The target is the ribonuclease VapC from Pseudomonadota, a member of a well-known family of bacterial toxins. Its site is a mostly helical surface, with a hydrophobic patch bordered by a loop and charged side chains.

Target sequence: MRYVDTSVLLAYLTPEAGSLAAETFMVSSGEPLAISSWTEVELLSALGVKIRTRQLSKVSAHDVVDTYSRIVSPHLHRIDVDDADHRQAVILLEGWRTTLRASDGLHLAIAAAHEATVFTFDRGMASAGAMLGIPVQLLA

Starting minibinder, 63 residues: NIIFLIVAALRALLFSPPDSDDGDFEEAFDRLKKAAHVFSEHLGPEIKELVDRRLRRFRRRRR

Structure prediction before any mutation:
């Protein structure tokens, strides 16, 4: 299972430096692509930031959400987040050996519970995965 | 998944400046039309309607 981090999903749906790499990854053959309900929350939050910073109009943000919900999401395995995932995220953050934020810690906890590899543009998440023994691959 | 290629065309169209003299918007618009045609047998009716609505709305923005 390939767990798609929010940074990759955002670059796939909106122009980012990594948009071509995200597209290549999303259309590639392999194990099933997955996101979680947490990924969807973060996507909407990131679109809100783009609106408030005038990178995106509200109308265009609705178009992005439509593209995700009608075209992309039906072809993804969607993972529901539960209380065990939150407890695991606390365990991963305990000891403060990584630079993980709470949101990233939750992603790693969800992926580990489903034996998924996380795919991300975030070097901090990749470094944390290596330290914690959770498979994380950095996209170029 | 080949259907995900339509997403790249939608992204390009959504973020192209419609008043550009260099034709980037026109090229993005035409690419989406061609992509929808090429993948027409693989698109469900809901995706076809989404693409058609996007093309109609972006055509109006060009005015």
């Amino acid at each position: 299972m390939r767990y798609v981090d929010t940074s990759v999903l955002l670059a796939y749906l909106t122009p980012e430096a990594g948009s071509l790499a995200a597209e290549t990854f999303m259309v590639s053959s392999g194990e099933p692509l997955a996101i979680s309900s947490w990924t969807e929350v973060e996507l909407l939050s990131a679109l809100g930031v783009k609106i408030r910073t005038r990178q995106l109009s509200k109308v265009s943000a609705h178009d992005v959400v439509d593209t995700y919900s009608r075209i992309v999401s039906p072809h993804l395995h969607r993972i529901d987040v539960d209380d065990a995932d939150h407890r695991q995220a606390v365990i991963l953050l305990e000891g403060w050996r990584t630079t993980l934020r709470a949101s990233d810690g939750l992603h790693l906890a969800i992926a580990a519970a489903h034996e998924a590899t996380v795919f991300t543009f975030d070097r901090g998440m990749a470094s944390a995965g290596a330290m914690l023994g959770i498979p994380v691959q950095l996209l170029a | 998944n080949i259907i995900f290629l339509i997403v790249a065309a939608l992204r390009a169209l959504l973020f192209s400046p419609p008043d550009s003299d260099d034709g980037d918007f026109e090229e993005a618009f035409d690419r989406l039309k061609k992509a929808a045609h090429v993948f027409s047998e693989h698109l469900g009716p809901e995706i076809k309607e989404l693409v058609d609505r996007r093309l109609r709305r972006f055509r109006r923005r060009r005015r």

Binder helix 1 lies across target Tyr12, Met26, Ile71 and Val72 and reaches the loop at Thr14 and Pro15. Binder helix 3 faces target Asp63, Asp66, Thr67 and Arg70. All structures and outcomes here are computed predictions, with nothing measured. Each variant is made from and compared with the parent, the best design so far.

The first variant, p.Asn1Leu + p.Leu14Gly, replaces an asparagine that hydrogen-bonds to the target's Val27 backbone and touches His75, and a leucine resting on target Ser60 and Asp63. It ranks far worse, with no reliable binding pose. Glycine may both remove packing and loosen helix 1, though neither mutation is tested alone.

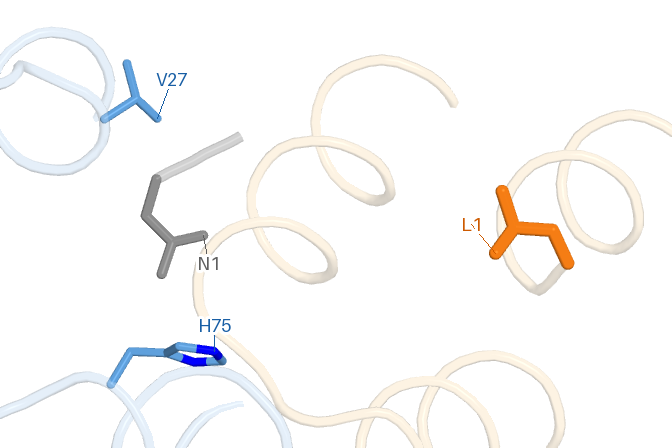
The p.Asn1Leu mutation is overlaid on the parent's pose, with the old side chain gray, the new one orange, and target Val27 and His75 blue. These views use one predicted model apiece and draw its polar contacts as dashes; the text follows the consensus of the predictions, so the two can differ.

In p.Ala8Ile + p.Arg11Lys + p.Leu50Phe, the outgoing alanine touches target Glu23, the arginine pairs with Glu23 and bonds to the Tyr12 backbone, and the leucine meets Asp66 and Arg70. Predicted affinity rises, and this becomes the parent. Binder Lys11 keeps the salt bridge and hydrogen-bonds to target Ser19 and the backbones of Ala11, Tyr12 and Thr14, suggesting that its compact charged tip suits this oxygen-lined pocket. Binder Ile8 adds target Tyr12, and Phe50 adds target Thr67 and Ile71, so fuller packing may share the credit.

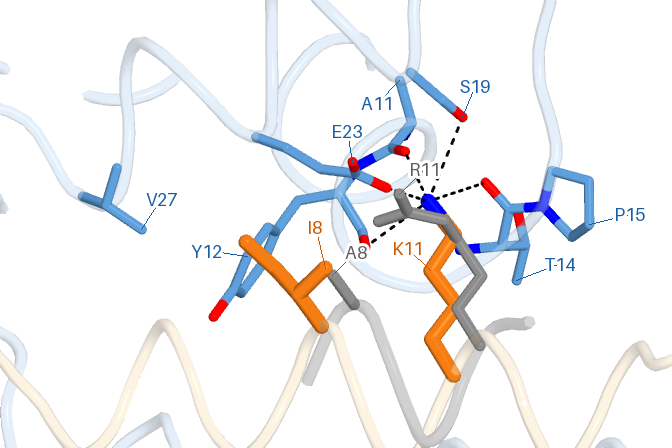
The p.Arg11Lys + p.Ala8Ile mutations appear among target Ala11, Tyr12, Thr14, Ser19 and Glu23.

Next, p.Phe15Met + p.Arg61Asn exchanges a ring lying against target Thr14, Pro15, Leu56 and Val64, and an arginine paired with target Asp63. The pair is predicted to diminish binding. The methionine reaches only Pro15 and the asparagine has no lasting contact, so lost packing, lost charge or both could be responsible.

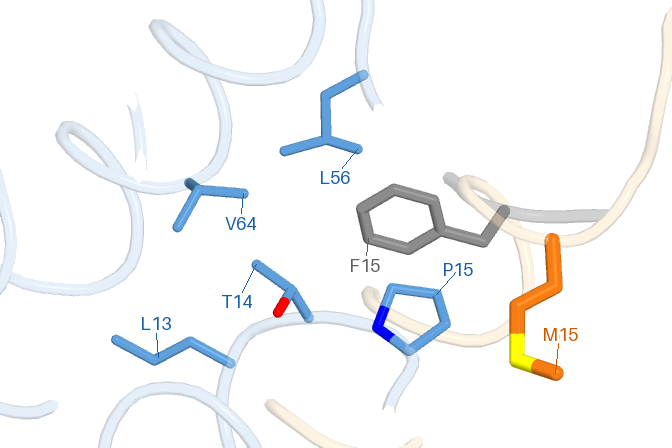
The p.Phe15Met mutation is shown with target Thr14, Pro15, Leu56 and Val64.

The variant p.Ile8Phe + p.Lys11Tyr alters the isoleucine on target Tyr12 and Glu23 and the lysine in the polar pocket. It is far inferior by the score and cannot be placed with confidence. Two rings probably crowd this region, and tyrosine lacks the charge to pair with Glu23.

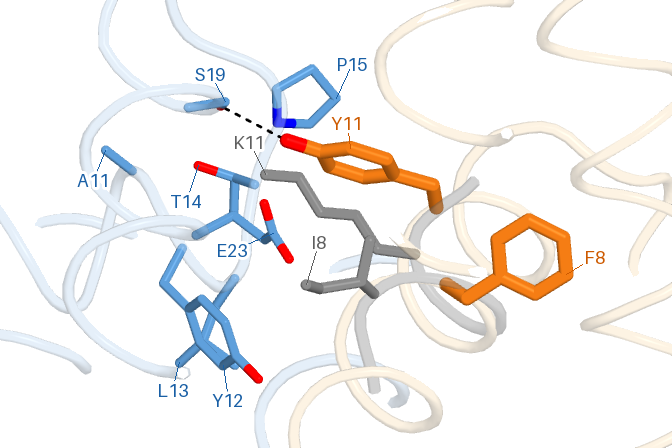
Target Tyr12, Thr14, Ser19 and Glu23 surround p.Lys11Tyr + p.Ile8Phe.

With p.Lys11Arg + p.Phe15Leu, the pocket lysine reverts and the ring over target Pro15, Leu56 and Val64 becomes aliphatic. Predicted affinity falls sharply, leaving no dependable pose to interpret. Arginine is accommodated in the starting design, so the cause may be the leucine, or a poorer fit for arginine beside binder Ile8.

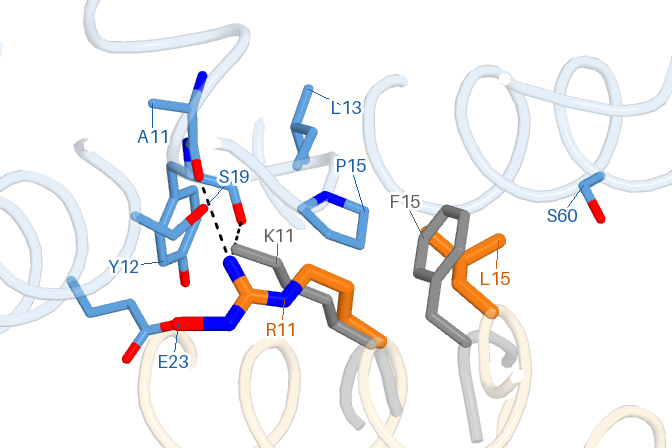
The p.Lys11Arg + p.Phe15Leu mutations are drawn with target Tyr12, Pro15, Glu23 and Ser60.

The variant p.Asn1Ser + p.Lys11Arg + p.Arg54Gly + p.Arg57Gln changes an asparagine grazing target Val27 and His75, the pocket lysine, and two arginines that between them engage target Asp63, Asp66 and Thr67. It is predicted to be very harmful, and no trustworthy complex emerges. Removing two positive charges opposite the aspartates while putting glycine into helix 3 is one plausible cause.

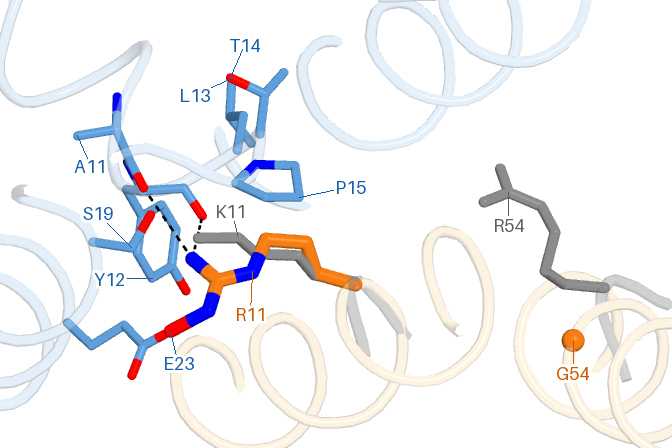
The p.Lys11Arg + p.Arg54Gly mutations are shown with target Tyr12, Thr14, Ser19 and Glu23.

In p.Ile3Val + p.Phe15Asn, the original isoleucine touches target His75, and the ring spans the target loop, Leu56 and Val64. This ranks worse. The valine retains His75, but the asparagine meets only Pro15, and binder Leu14 loses target Ser60 and Asp63. Thinner packing around position 15 seems the likelier explanation.

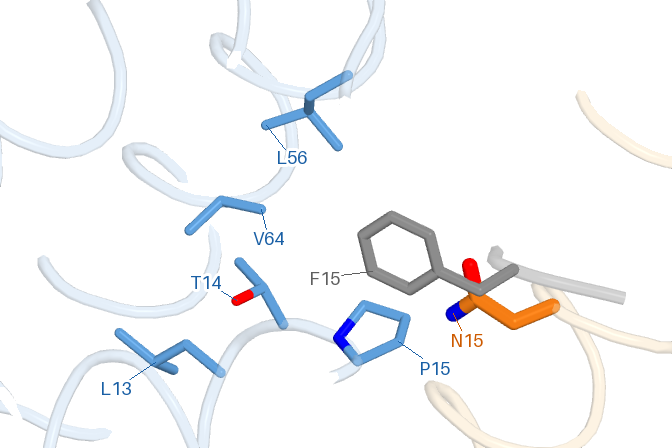
Target Thr14, Pro15, Leu56 and Val64 frame p.Phe15Asn.

On helix 3, p.Phe50Tyr + p.Arg57Pro adds a hydroxyl to the ring covering target Asp66, Thr67, Arg70 and Ile71, and replaces an arginine paired with target Asp63. The result is inferior by the score. Tyrosine keeps the packing and gains hydrogen bonds to Thr67, but proline gives up the salt bridge and may distort the helix.

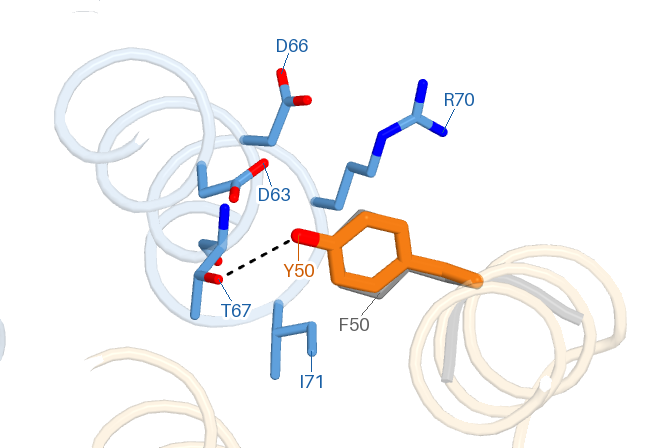
The p.Phe50Tyr mutation appears beside target Asp66, Thr67, Arg70 and Ile71.

The variant p.Ile47Gly + p.Phe58Tyr removes a side chain touching target Ile71 and modifies a ring with no stable target contact. It is predicted to boost binding and is carried forward. Binder Tyr58 hydrogen-bonds to target Asp63, and binder Asn1 gains backbone bonds to target Met26, Val27 and Ser28. These may outweigh the lost Ile71 contact; the contacts show no direct benefit from glycine.

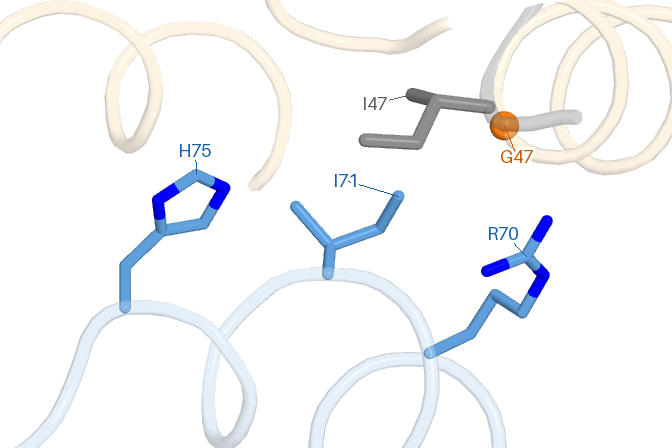
The p.Ile47Gly mutation is drawn with target Arg70, Ile71 and His75.

At the binder's N-terminus, p.Asn1Pro + p.Leu5Ile replaces that backbone-bonded asparagine and a leucine against target Val27. It ranks better and becomes the parent. Proline trades the hydrogen bonds for contact with target Leu33, while isoleucine stays on Val27. Nonpolar packing or a stiffer helix start could account for the gain.

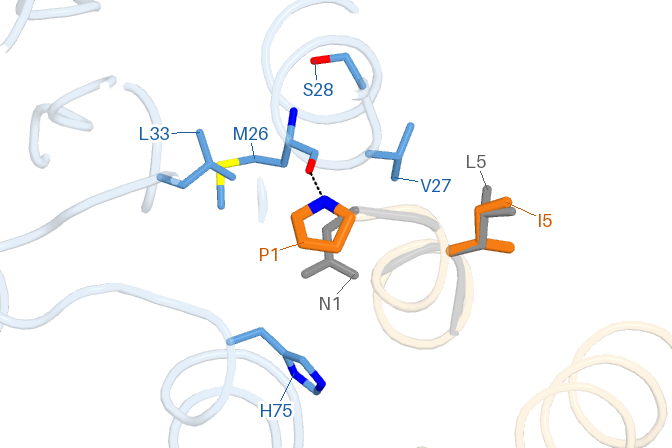
Target Met26, Val27, Ser28 and Leu33 accompany p.Asn1Pro + p.Leu5Ile.

In p.Phe15Thr + p.Arg54Met + p.Arg63Gln, the mutations affect the ring on the target loop, an arginine bonded to target Asp63 and Thr67, and a terminal residue with no lasting contact. Predicted affinity is about unchanged, so the parent stays. Threonine touches target Pro15 and Leu56, methionine rests on Asp63, and binder Leu14 and Tyr58 gain hydrogen bonds to target Ser60. Those additions may offset the losses.

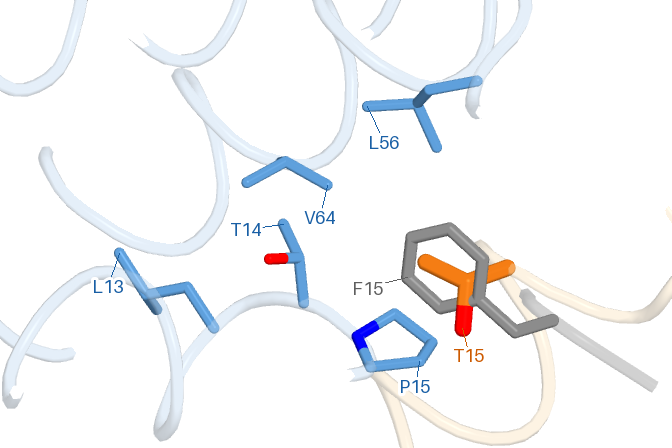
The p.Phe15Thr mutation is shown near target Thr14, Pro15, Leu56 and Val64.

The variant p.Arg54His + p.Tyr58Lys swaps two residues that both hydrogen-bond to target Asp63. It ranks far worse and yields no convincing pose. Since methionine is tolerated at binder position 54, losing arginine seems an insufficient explanation; histidine may fit poorly, or the tyrosine may be needed once arginine is gone.

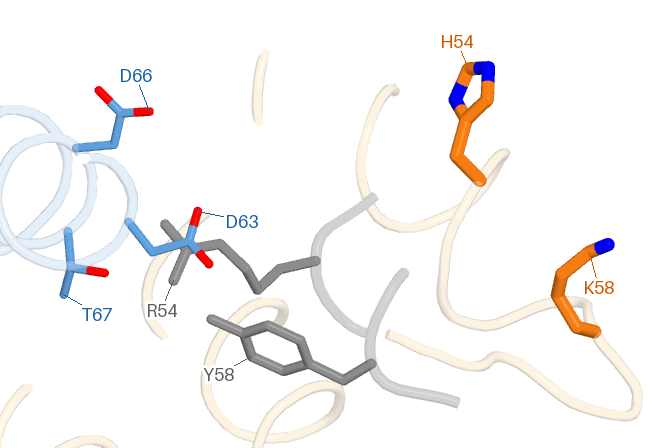
The p.Arg54His + p.Tyr58Lys mutations are overlaid on the parent's pose beside target Asp63, Asp66 and Thr67.

With p.Ile3Phe + p.Arg57Lys, the residues replaced are an isoleucine on target His75 and an arginine paired with target Asp63. The combination is predicted to be helpful and is kept. The ring reaches both Ile71 and His75, lysine preserves the salt bridge, and binder Ile2 gains a backbone bond to target Val27. Broader coverage by the ring is a likely contributor.

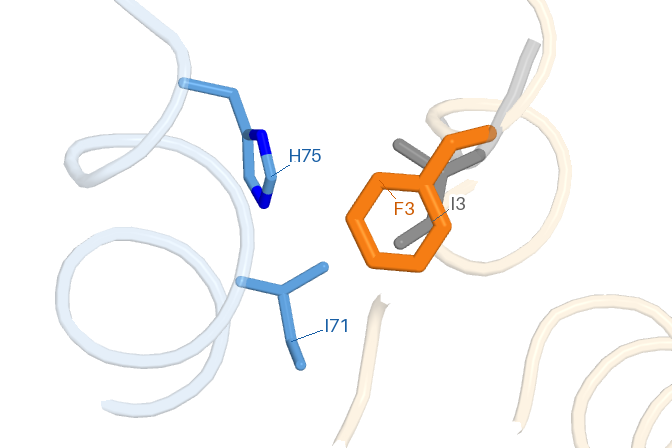
Target Ile71 and His75 are drawn with p.Ile3Phe.

The variant p.Ile6Val + p.Leu14Met + p.Asp24Glu + p.Arg63Gln changes an isoleucine just brushing target Ile71, a leucine on target Ser60 and Asp63, and two residues outside the interface. It is superior by the score and becomes the parent. Of the new side chains only methionine holds a contact, with Asp63, while binder Ile5 regains target Val27 and binder Leu10 meets target Thr67. Helix 1 may settle better, but the contacts single out no mutation.

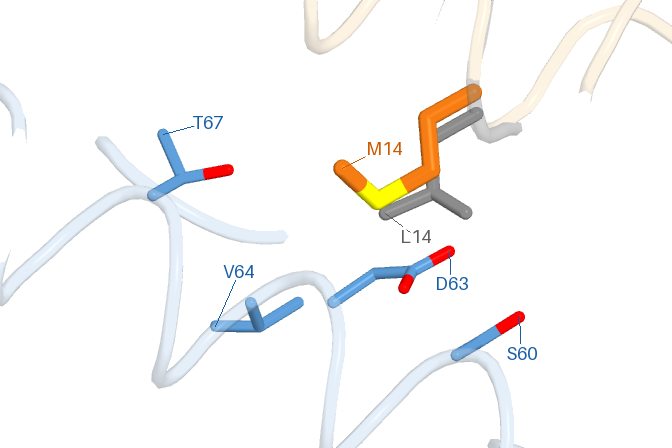
The p.Leu14Met mutation appears among target Ser60, Asp63, Val64 and Thr67.

In p.Ile2Arg + p.Val51Ile, the isoleucine bonds through its backbone to target Val27, and the valine has no regular partner on the target. The mutations are predicted to be harmless but bring no gain and are not kept. Arginine only grazes Val27 and binder position 51 stays unengaged, suggesting that neither side chain matters much.

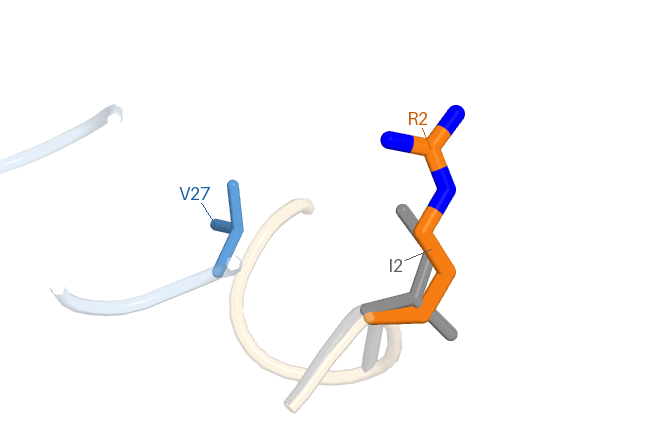
The p.Ile2Arg mutation is shown beside target Val27.

The variant p.Phe3Ile + p.Lys57Met replaces the ring on target Ile71 and His75 and the lysine paired with target Asp63. Predicted affinity falls. Isoleucine keeps only His75, and methionine scarcely reaches Asp63. Either loss could matter, and a new salt bridge from binder Arg61 to that aspartate apparently fails to compensate.

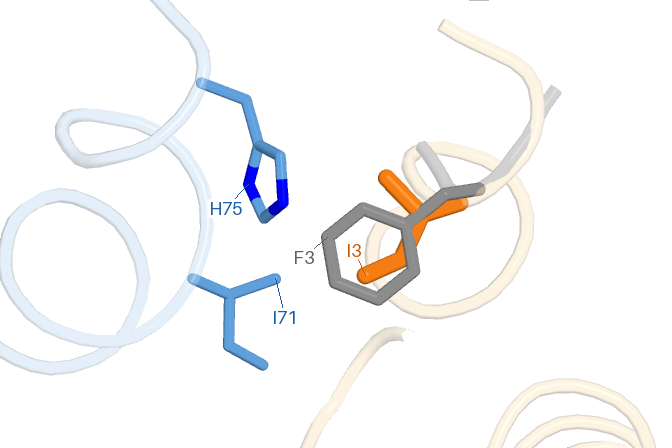
The p.Phe3Ile mutation is drawn with target Ile71 and His75.

With p.Ile2Arg + p.Arg54Met + p.Arg56Glu, the changes fall on the backbone partner of target Val27, the arginine bonded to target Asp63 and Thr67, and an arginine off the interface. It ranks about level, and the parent stays. The backbone bond survives, and methionine leans on Asp63 without polar bonds. New contacts from binder Met14, His42 and Leu43 to target Val64, His75 and Ile71, respectively, may make up the difference.

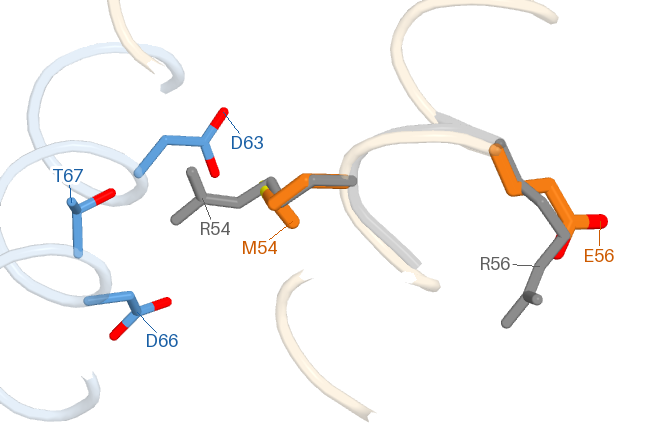
Target Asp63, Asp66 and Thr67 are shown with p.Arg54Met + p.Arg56Glu.

The best design overall is the one produced by p.Ile6Val + p.Leu14Met + p.Asp24Glu + p.Arg63Gln. It inherits Pro1, Phe3, Ile5, Ile8, Lys11, Gly47, Phe50, Lys57 and Tyr58 from earlier parents, ranks far better than the start, and has a confidently predicted interface.

Final sequence: PIFFIVVIALKALMFSPPDSDDGEFEEAFDRLKKAAHVFSEHLGPEGKEFVDRRLRKYRRRRQ

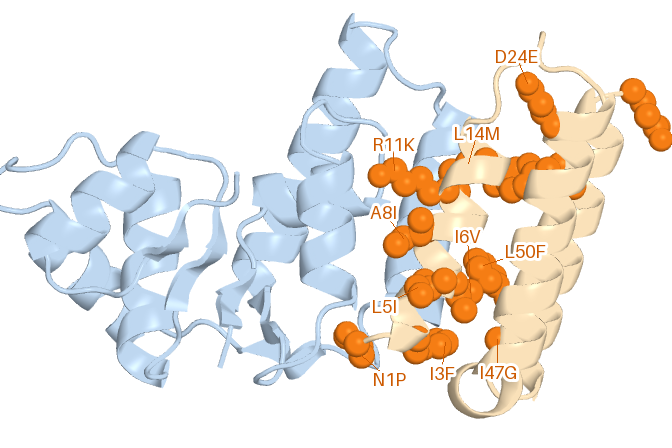
The whole final complex shows the target in pale blue and the binder in pale orange, with side chains that differ from the start as orange spheres.

The predictions favor a binder with a hydrophobic center and matched polar edges, although every variant combines mutations and single-position preferences remain inferences. Binder Phe4 and Val7, never varied, cover the patch around target Tyr12 and Val72. The better designs add isoleucine at position 8 and phenylalanines at 3 and 50, both rings reaching target Ile71. At binder position 11 they favor lysine, which engages the target's backbone, Ser19 and Glu23 together. Phenylalanine at 15 covers the target loop most fully, with threonine tolerated in one combination. Opposite target Asp63, they favor a positive residue at binder position 57 and tyrosine at 58, while 54 accepts arginine or methionine.

The predictions argue against paired aromatic residues at binder positions 8 and 11, methionine, leucine or asparagine at 15, a neutral residue at 57, and histidine at 54 with lysine at 58. Glycine at 14 or 54 also appears only in variants that rank far worse, although it is accepted at 47.